Biochemist: The target is an ArsR family transcriptional regulator from Methanosalsum, or possibly one domain of it, and the binder is a 79-residue minibinder.

Target sequence: MNDEENKSLKHEWIQKMKSEGKIDKNPTKDHESGLKTLQNPTRRKILQVLTKTPRTLDEIKKELVIDKMQAKFHLEMLEASLFIEQTTKDNNHYYILSPRGKGYIDNAKMGK

Starting binder sequence: SNLEDMVKVLEKFVEELKERFGDNFRIEEFEMMVDFLKRVVEKIEEGDHEDDDDDEIKLLSMMINAMKEFIKITEDLNQ

Computed backbone of the complex, before any changes:
């Protein structure tokens, strides 16, 4: 998928989230809220882990060496800020990066 | 219930931090954690949990950590 198609898909995703009231219509406030959510190093590590492959809750708690309740809290915060989404495959629940989460990782790799 | 009483204590901690120090992200995150714990307690009391004793132990552990975090925030913001 080329860069133009990726930008178009991300834009469509952003417009969908705005129409559902999940993203603040003020772009400055939305950006600041996202950055604050990622000030926690555990949540940044979760995004890094999800860059490699989708993960179940059990895989995330093992990788980060945290208990189930702590993992659920961090995942809930990331999901509420739209950095991750859930998907189901073969009756297993996986966490994946959203377009916003992928964007964060791409910007972090470029030093931005 | 005792779990509900613990949530009420944590909610008072949130109110105290806001009153003493105003809004900042560390207090906002603490409030979000207390809200999460409240929802877990509500699920347990509705019987919508897996009846796993490990879940209640982890819940209590997280509540104790929240009480420790309240102390730590208070110490850090008083500096």
């Amino acid at each position: 998928m080329n860069d133009e198609e990726n930008k178009s898909l991300k834009h469509e995703w952003i417009q969908k989230m705005k129409s559902e009231g999940k993203i603040d219509k003020n772009p400055t406030k939305d950006h600041e809220s996202g950055l604050k959510t990622l000030q926690n190093p555990t949540r940044r590590k979760i995004l890094q882990v999800l860059t490699k492959t989708p993960r179940t809750l059990d895989e995330i708690k093992k990788e980060l060496v945290i208990d189930k309740m702590q993992a659920k809290f961090h995942l809930e915060m990331l999901e509420a800020s739209l950095f991750i989404e859930q998907t189901t495959k073969d009756n297993n629940h996986y966490y994946i990066l959203s377009p916003r989460g992928k964007g964060y990782i791409d910007n972090a790799k470029m030093g931005k | 219930s005792n779990l509900e009483d613990m949530v009420k204590v944590l909610e008072k901690f949130v109110e105290e931090l806001k009153e003493r120090f105003g809004d900042n992200f560390r207090i906002e995150e603490f409030e979000m954690m207390v809200d999460f714990l409240k929802r877990v307690v509500e699920k347990i009391e509705e019987g919508d949990h897996e009846d796993d004793d490990d879940d209640e132990i982890k819940l209590l552990s997280m509540m104790i950590n929240a009480m420790k975090e309240f102390i730590k925030i208070t110490e850090d913001l008083n500096q």

What does the site look like?

Structural biologist: It is mostly helical. The target's Met69, Phe73 and Met77 offer a nonpolar surface, with charged residues such as Arg43, Asp67, Lys68, Lys72 and Glu76 nearby. The binder meets it with helices 2 and 3 and the loop between them. All the structures and binding effects we discuss are computed, not measured.

Biochemist: The first trial is Glu29Ala, in the binder's helix 2. What happens?

Structural biologist: Glu29 forms a salt bridge with the target's Arg43. With alanine the design ranks far worse, and it cannot be placed on the target with confidence. The likely cause is the loss of that charge pair. The starting design stays.

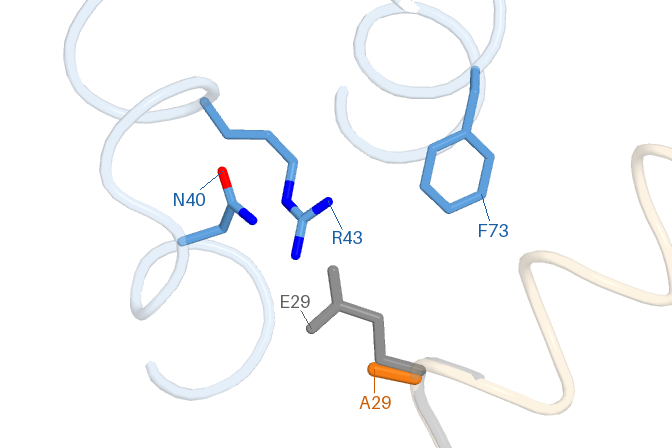
Glu29Ala overlaid on the earlier pose, with the old side chain gray, the new one orange, and the target's Asn40, Arg43 and Phe73 blue. Each close-up shows one of several predicted models, with close polar atoms joined by dashes; the discussion ignores those that don't recur across predictions.

Biochemist: What about Glu29Leu together with Met62Tyr?

Structural biologist: Glu29 again starts paired with Arg43, while Met62, in helix 3, rests against the target's Met69 and Phe73. Computed binding goes down sharply, and neither mutation is kept. No reliable pose emerges. Losing the salt bridge could be enough, so tyrosine cannot be judged separately.

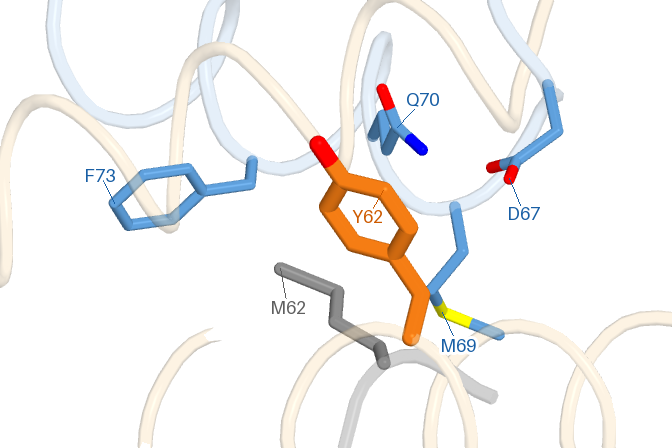
Met62Tyr overlaid on the earlier pose, near the target's Asp67, Met69, Gln70 and Phe73.

Biochemist: And Met62Phe alone?

Structural biologist: This replaces the same methionine lying against Met69 and Phe73. Predicted binding is improved, making this the best design so far. Phe62 keeps both contacts and reaches the target's Gln70. Elsewhere, the binder's Glu28 gains a salt bridge to the target's Lys36, and Glu29 a hydrogen bond to the target's Asn40. The benefit may come from how the whole binder settles as much as from the ring itself.

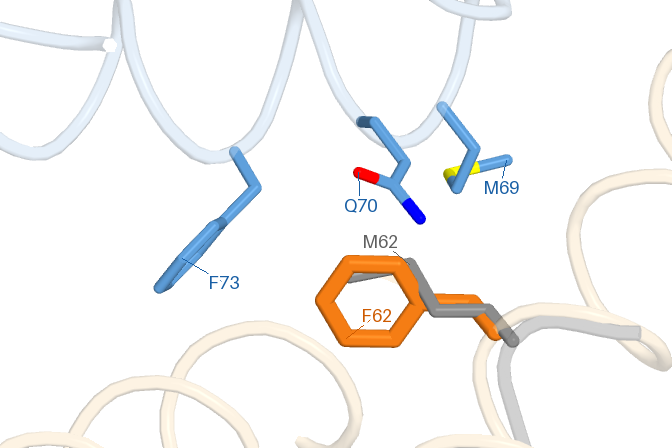
Met62Phe with the target's Met69, Gln70 and Phe73.

Biochemist: With Phe62 in place, what does Glu56Ile do?

Structural biologist: Glu56, in helix 3, has no consistent contact with the target. The mutation is predicted to stabilize the complex and is carried forward. Ile56 only grazes the target's Met69, but the binder's loop gains contacts: Glu50 pairs with the target's Lys72, and Asp51 meets Met69. Glu29 also settles against Asn40, while Glu28 loses its bridge to Lys36 and Phe62 leaves Met69. The effect may be indirect, with one less charge in a very acidic stretch letting the loop sit differently.

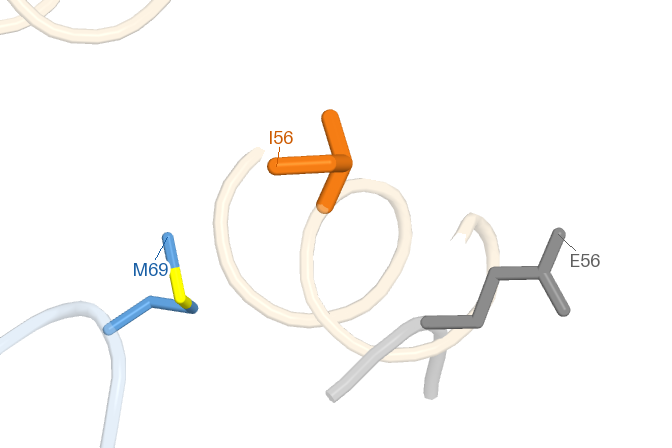
Glu56Ile beside the target's Met69, with the old binder overlaid on the new pose.

Biochemist: How does Asp55Val, next door, fare?

Structural biologist: Asp55 lies against the target's Lys68 and Met69 and forms a salt bridge with the lysine. The variant is expected to be a weaker binder and is dropped. Valine still touches both residues but cannot pair with a charge, which suggests that contact alone is insufficient here.

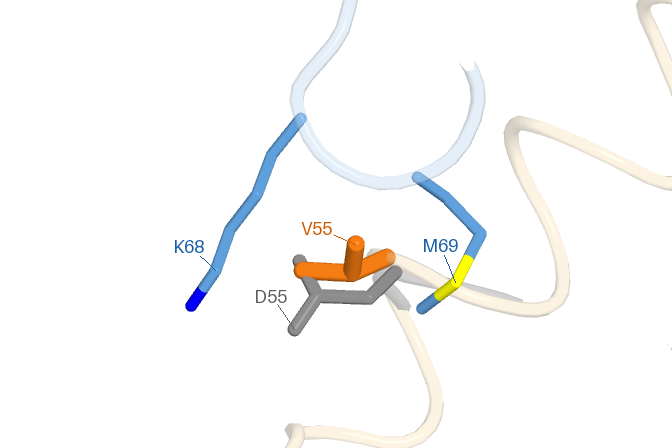
Asp55Val with the target's Lys68 and Met69.

Biochemist: What if Asp51Asn and Asp55Thr come together?

Structural biologist: Asp51, in the loop, bridges to the target's Lys68 and Lys72 and touches Met69, while Asp55 also pairs with Lys68. Predicted binding is greatly reduced, so both aspartates stay. Asn51 merely brushes Met69, Thr55 contacts only that methionine, and Glu29 no longer rests against Asn40. Both replacements are polar but neutral, so the lost salt bridges are the likely cause, though this trial cannot divide the blame.

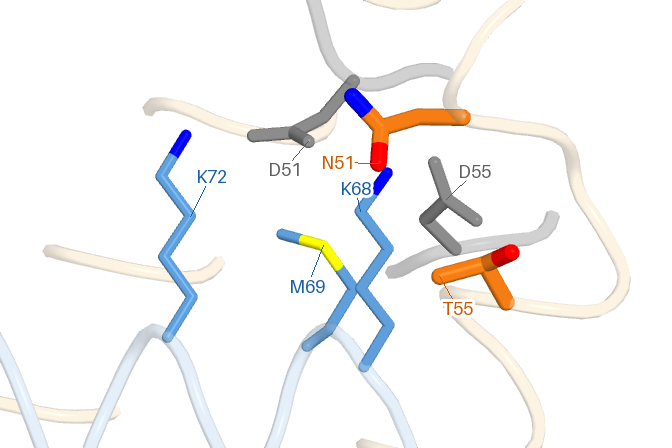
Asp51Asn and Asp55Thr with the target's Lys68, Met69 and Lys72.

Biochemist: What does Glu50Asp do in that loop?

Structural biologist: Glu50 has a salt bridge to the target's Lys72. Predicted binding is essentially unchanged, and the mutation is not adopted. The shorter aspartate loses the bridge and just skims the target's Lys68, while Glu29 again eases away from Asn40. That bridge seems dispensable, perhaps because Asp51 also pairs with Lys72.

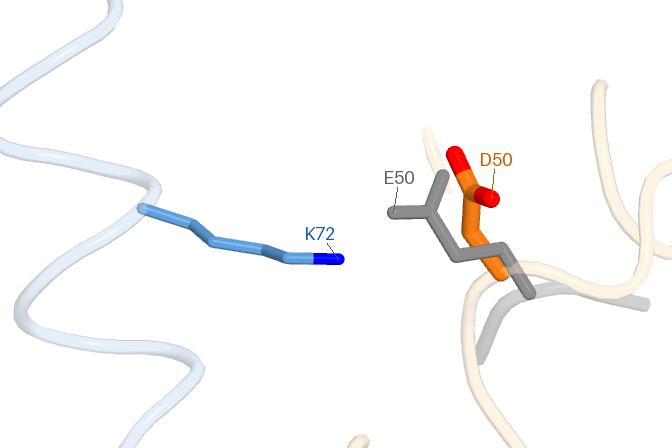
Glu50Asp with the target's Lys72.

Biochemist: And Glu28Asp with Leu59Ile?

Structural biologist: Glu28, in helix 2, now only brushes the target's Lys36 and Gln39. Leu59, in helix 3, sits against the target's Met69. The pair ranks about the same and is left behind. Asp28 still grazes Lys36 and Ile59 still meets Met69, although Glu29 loses contact with the target's Phe73. Both mutations preserve side-chain character, which probably explains the tolerance.

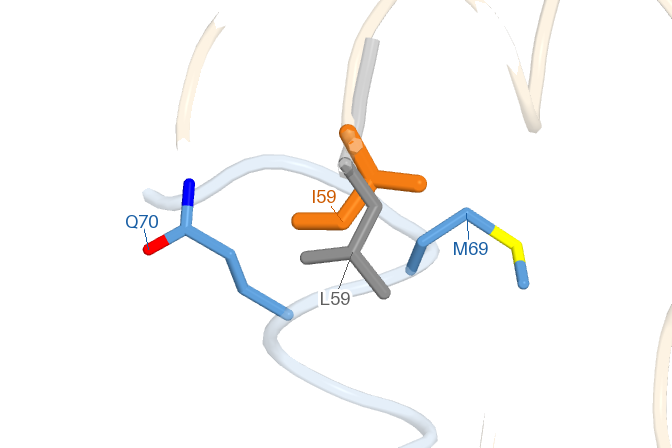
Leu59Ile with the target's Met69 and Gln70.

Biochemist: Phe25Asp exchanges a ring for a charge. What follows?

Structural biologist: Phe25, in helix 2, touches the target's Lys36 and Thr37 in the starting design, but Gln39 in the best design so far. Computed binding holds about level, and phenylalanine stays. Asp25 contacts Gln39 too, so that polar neighbor apparently has no need of an aromatic partner.

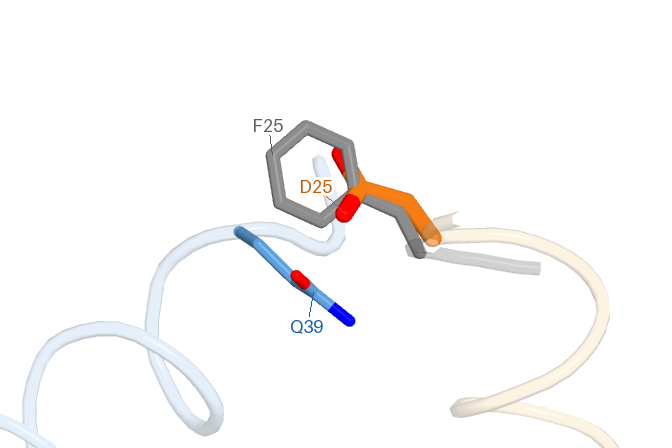
Phe25Asp with the target's Gln39.

Biochemist: How about Glu50Trp?

Structural biologist: This replaces the loop glutamate paired with the target's Lys72. The design ranks much as before, so it is not taken up. Tryptophan finds no lasting contact with the target. Together with Glu50Asp, this suggests that the side chain at position 50 contributes little.

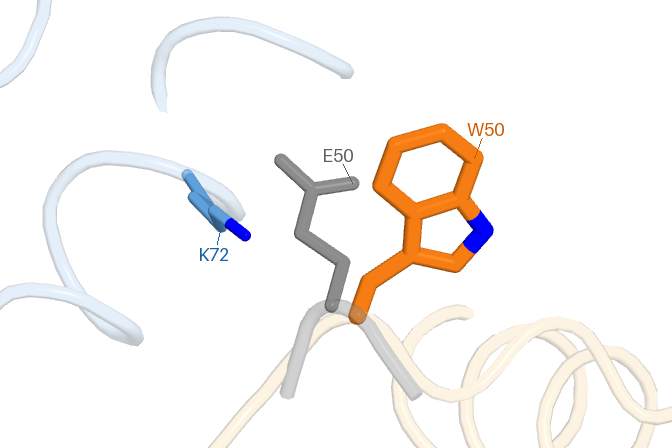
Glu50Trp with the target's Lys72.

Biochemist: What does Glu29Leu do by itself?

Structural biologist: Here Glu29 bridges to the target's Arg43, hydrogen bonds to Asn40, and lies against Asn40 and Phe73. Leucine is predicted to destabilize the complex severely and is discarded. There is no trustworthy pose to inspect. Leucine offers nonpolar bulk yet fares like alanine, which points to the carboxylate as the important feature.

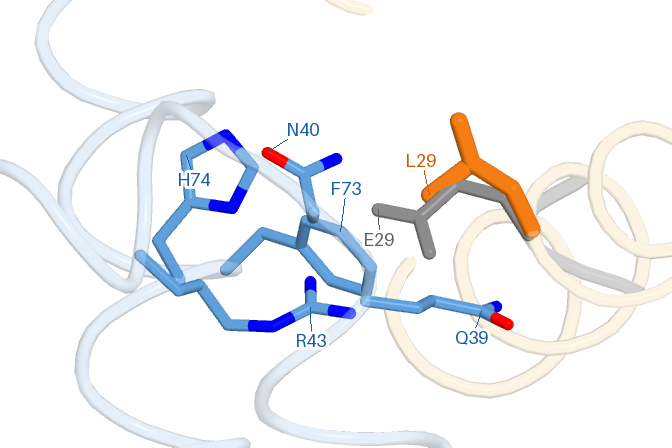
Glu29Leu overlaid on the earlier pose, among the target's Gln39, Asn40, Arg43, Phe73 and His74.

Biochemist: And Asp55Thr by itself?

Structural biologist: Asp55 has its salt bridge to the target's Lys68 and its contact with Met69. Computed binding goes down, so aspartate remains. Threonine makes only a glancing contact with Met69 and, like valine, probably suffers from lacking the charge. The drop is smaller than with Asn51 also present, implying that Asp51 makes its own contribution.

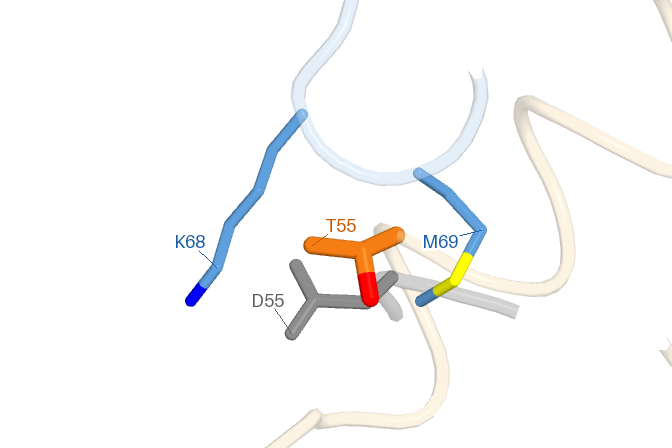
Asp55Thr with the target's Lys68 and Met69.

Biochemist: Phe62Met restores the original residue. What is the result?

Structural biologist: Phe62 at this stage leans on the target's Gln70. Predicted binding is about unchanged, and phenylalanine is retained. Methionine touches Gln70 and the target's Asp67. The ring's earlier advantage therefore seems to depend on the surrounding design, which now includes Ile56.

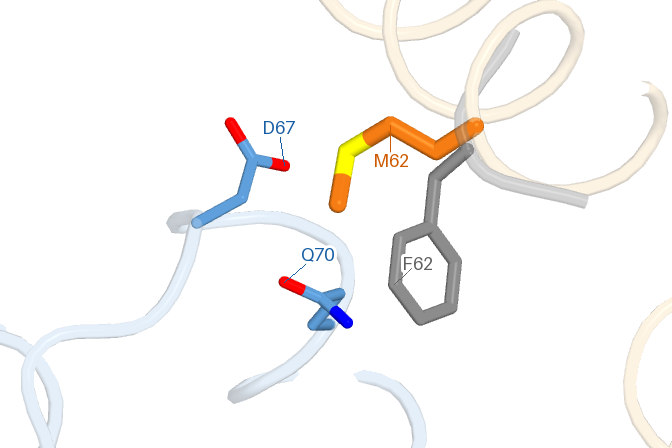
Phe62Met with the target's Asp67 and Gln70.

Biochemist: What comes of Val40Thr with Leu59Phe?

Structural biologist: Val40, in helix 2, and Leu59 both contact the target's Met69. The variant ranks about level and is not kept. Thr40 maintains that contact, and Phe59 spreads across the target's Met69, Gln70 and Phe73. Glu28 regains its bridge to Lys36, Glu50 makes a backbone hydrogen bond with Lys68, and Ile56 closes on Met69. However, Glu29 stops resting on Asn40, and Asp51 on Met69. The gains and losses may cancel.

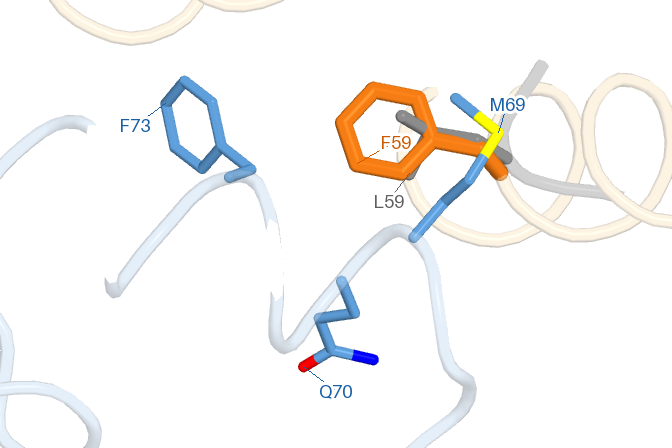
Leu59Phe with the target's Met69, Gln70 and Phe73.

Biochemist: And Phe36Ile with Lys58Asn?

Structural biologist: Phe36, in helix 2, covers the target's Met69, Lys72, Phe73 and Glu76. Lys58, in helix 3, hardly reaches the target's Asp67. This variant is expected to be a stronger binder and becomes the best design so far. Ile36 keeps the ring's partners except Met69, and Asn58 sits against Asp67 with a hydrogen bond. Phe25 moves from Gln39 to the target's Lys36, Thr37 and Met77, while Glu29 lets go of Asn40. A smaller nonpolar residue may let helix 2 seat differently, but this trial alone cannot credit either mutation.

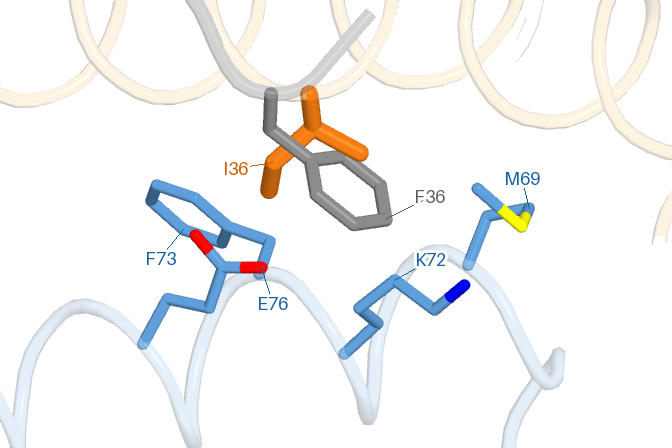
Phe36Ile with the target's Met69, Lys72, Phe73 and Glu76, with the old binder overlaid on the new pose.

Biochemist: On that background, what does Leu59Phe do alone?

Structural biologist: Leu59 still rests on the target's Met69. Computed binding hardly moves, so leucine stays. The ring again adds Gln70 and Phe73, but Asp55 loses its bridge to Lys68, and Asn58 loses its hold on Asp67. Broader packing seems to be offset by lost polar contacts.

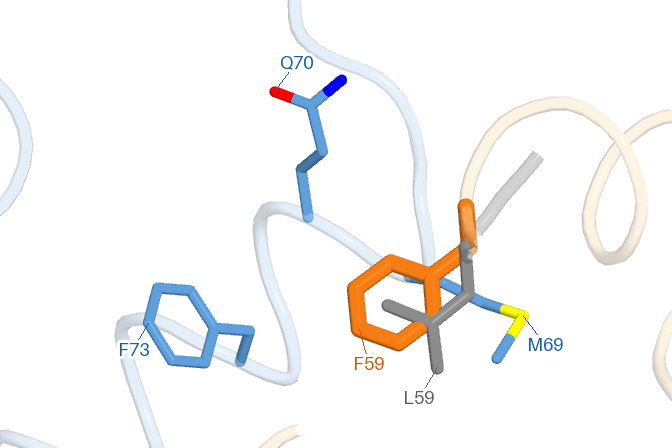
Leu59Phe beside the target's Met69, Gln70 and Phe73.

Biochemist: What about Asn58Lys?

Structural biologist: Asn58 hydrogen bonds to the target's Asp67. With lysine restored, predicted binding is roughly unchanged, and asparagine is kept. Lys58 now lies against Asp67 and forms a salt bridge, so either residue appears to suit that aspartate. This points to Phe36Ile as the main source of the pair's gain.

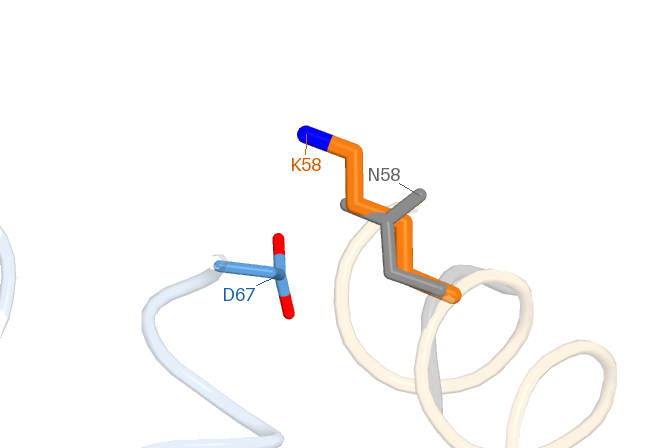
Asn58Lys with the target's Asp67.

Biochemist: Which design comes out best overall?

Structural biologist: The one carrying Phe36Ile, Glu56Ile, Lys58Asn and Met62Phe. It ranks far better than the start, and its interface is predicted with confidence.

Its sequence is: SNLEDMVKVLEKFVEELKERFGDNFRIEEFEMMVDILKRVVEKIEEGDHEDDDDDIINLLSFMINAMKEFIKITEDLNQ

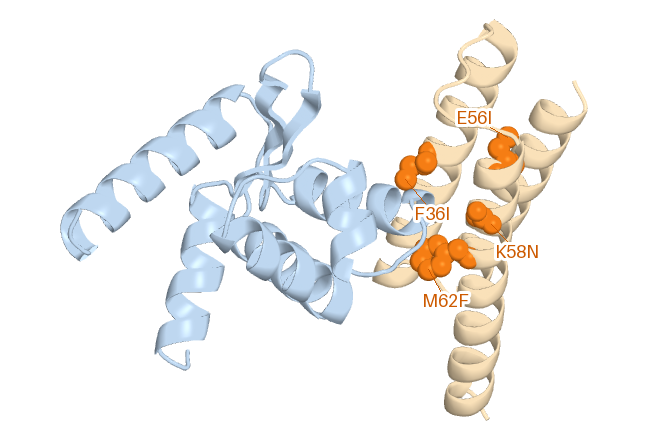
The whole final complex, with the target pale blue, the binder pale orange, and side chains that differ from the start as orange spheres.

Biochemist: So what does this target want from a binder?

Structural biologist: The predictions favor acidic side chains facing its basic ones: the binder's Glu29 with Arg43, Asp51 with Lys68 and Lys72, and Asp55 with Lys68. They also favor nonpolar cover for the target's Met69, Phe73 and Met77, supplied by the binder's Met32, Met33, Ile36, Leu59 and Phe62. The two binder methionines are never varied, nor is Arg39, which pairs with the target's Glu76, so their roles rest on modelled contacts alone.

On the binder, isoleucine appears preferable to phenylalanine at 36 and to glutamate at 56, although 56 has little direct contact. Position 58 takes asparagine or lysine, 59 accepts several nonpolar shapes, and 62 takes phenylalanine or, in some settings, methionine. Positions 25, 28 and 50 tolerate the mutations tried. What the predictions disfavor is neutralizing Glu29 or Asp55, or Asp51 along with Asp55, even when the replacement still touches the target.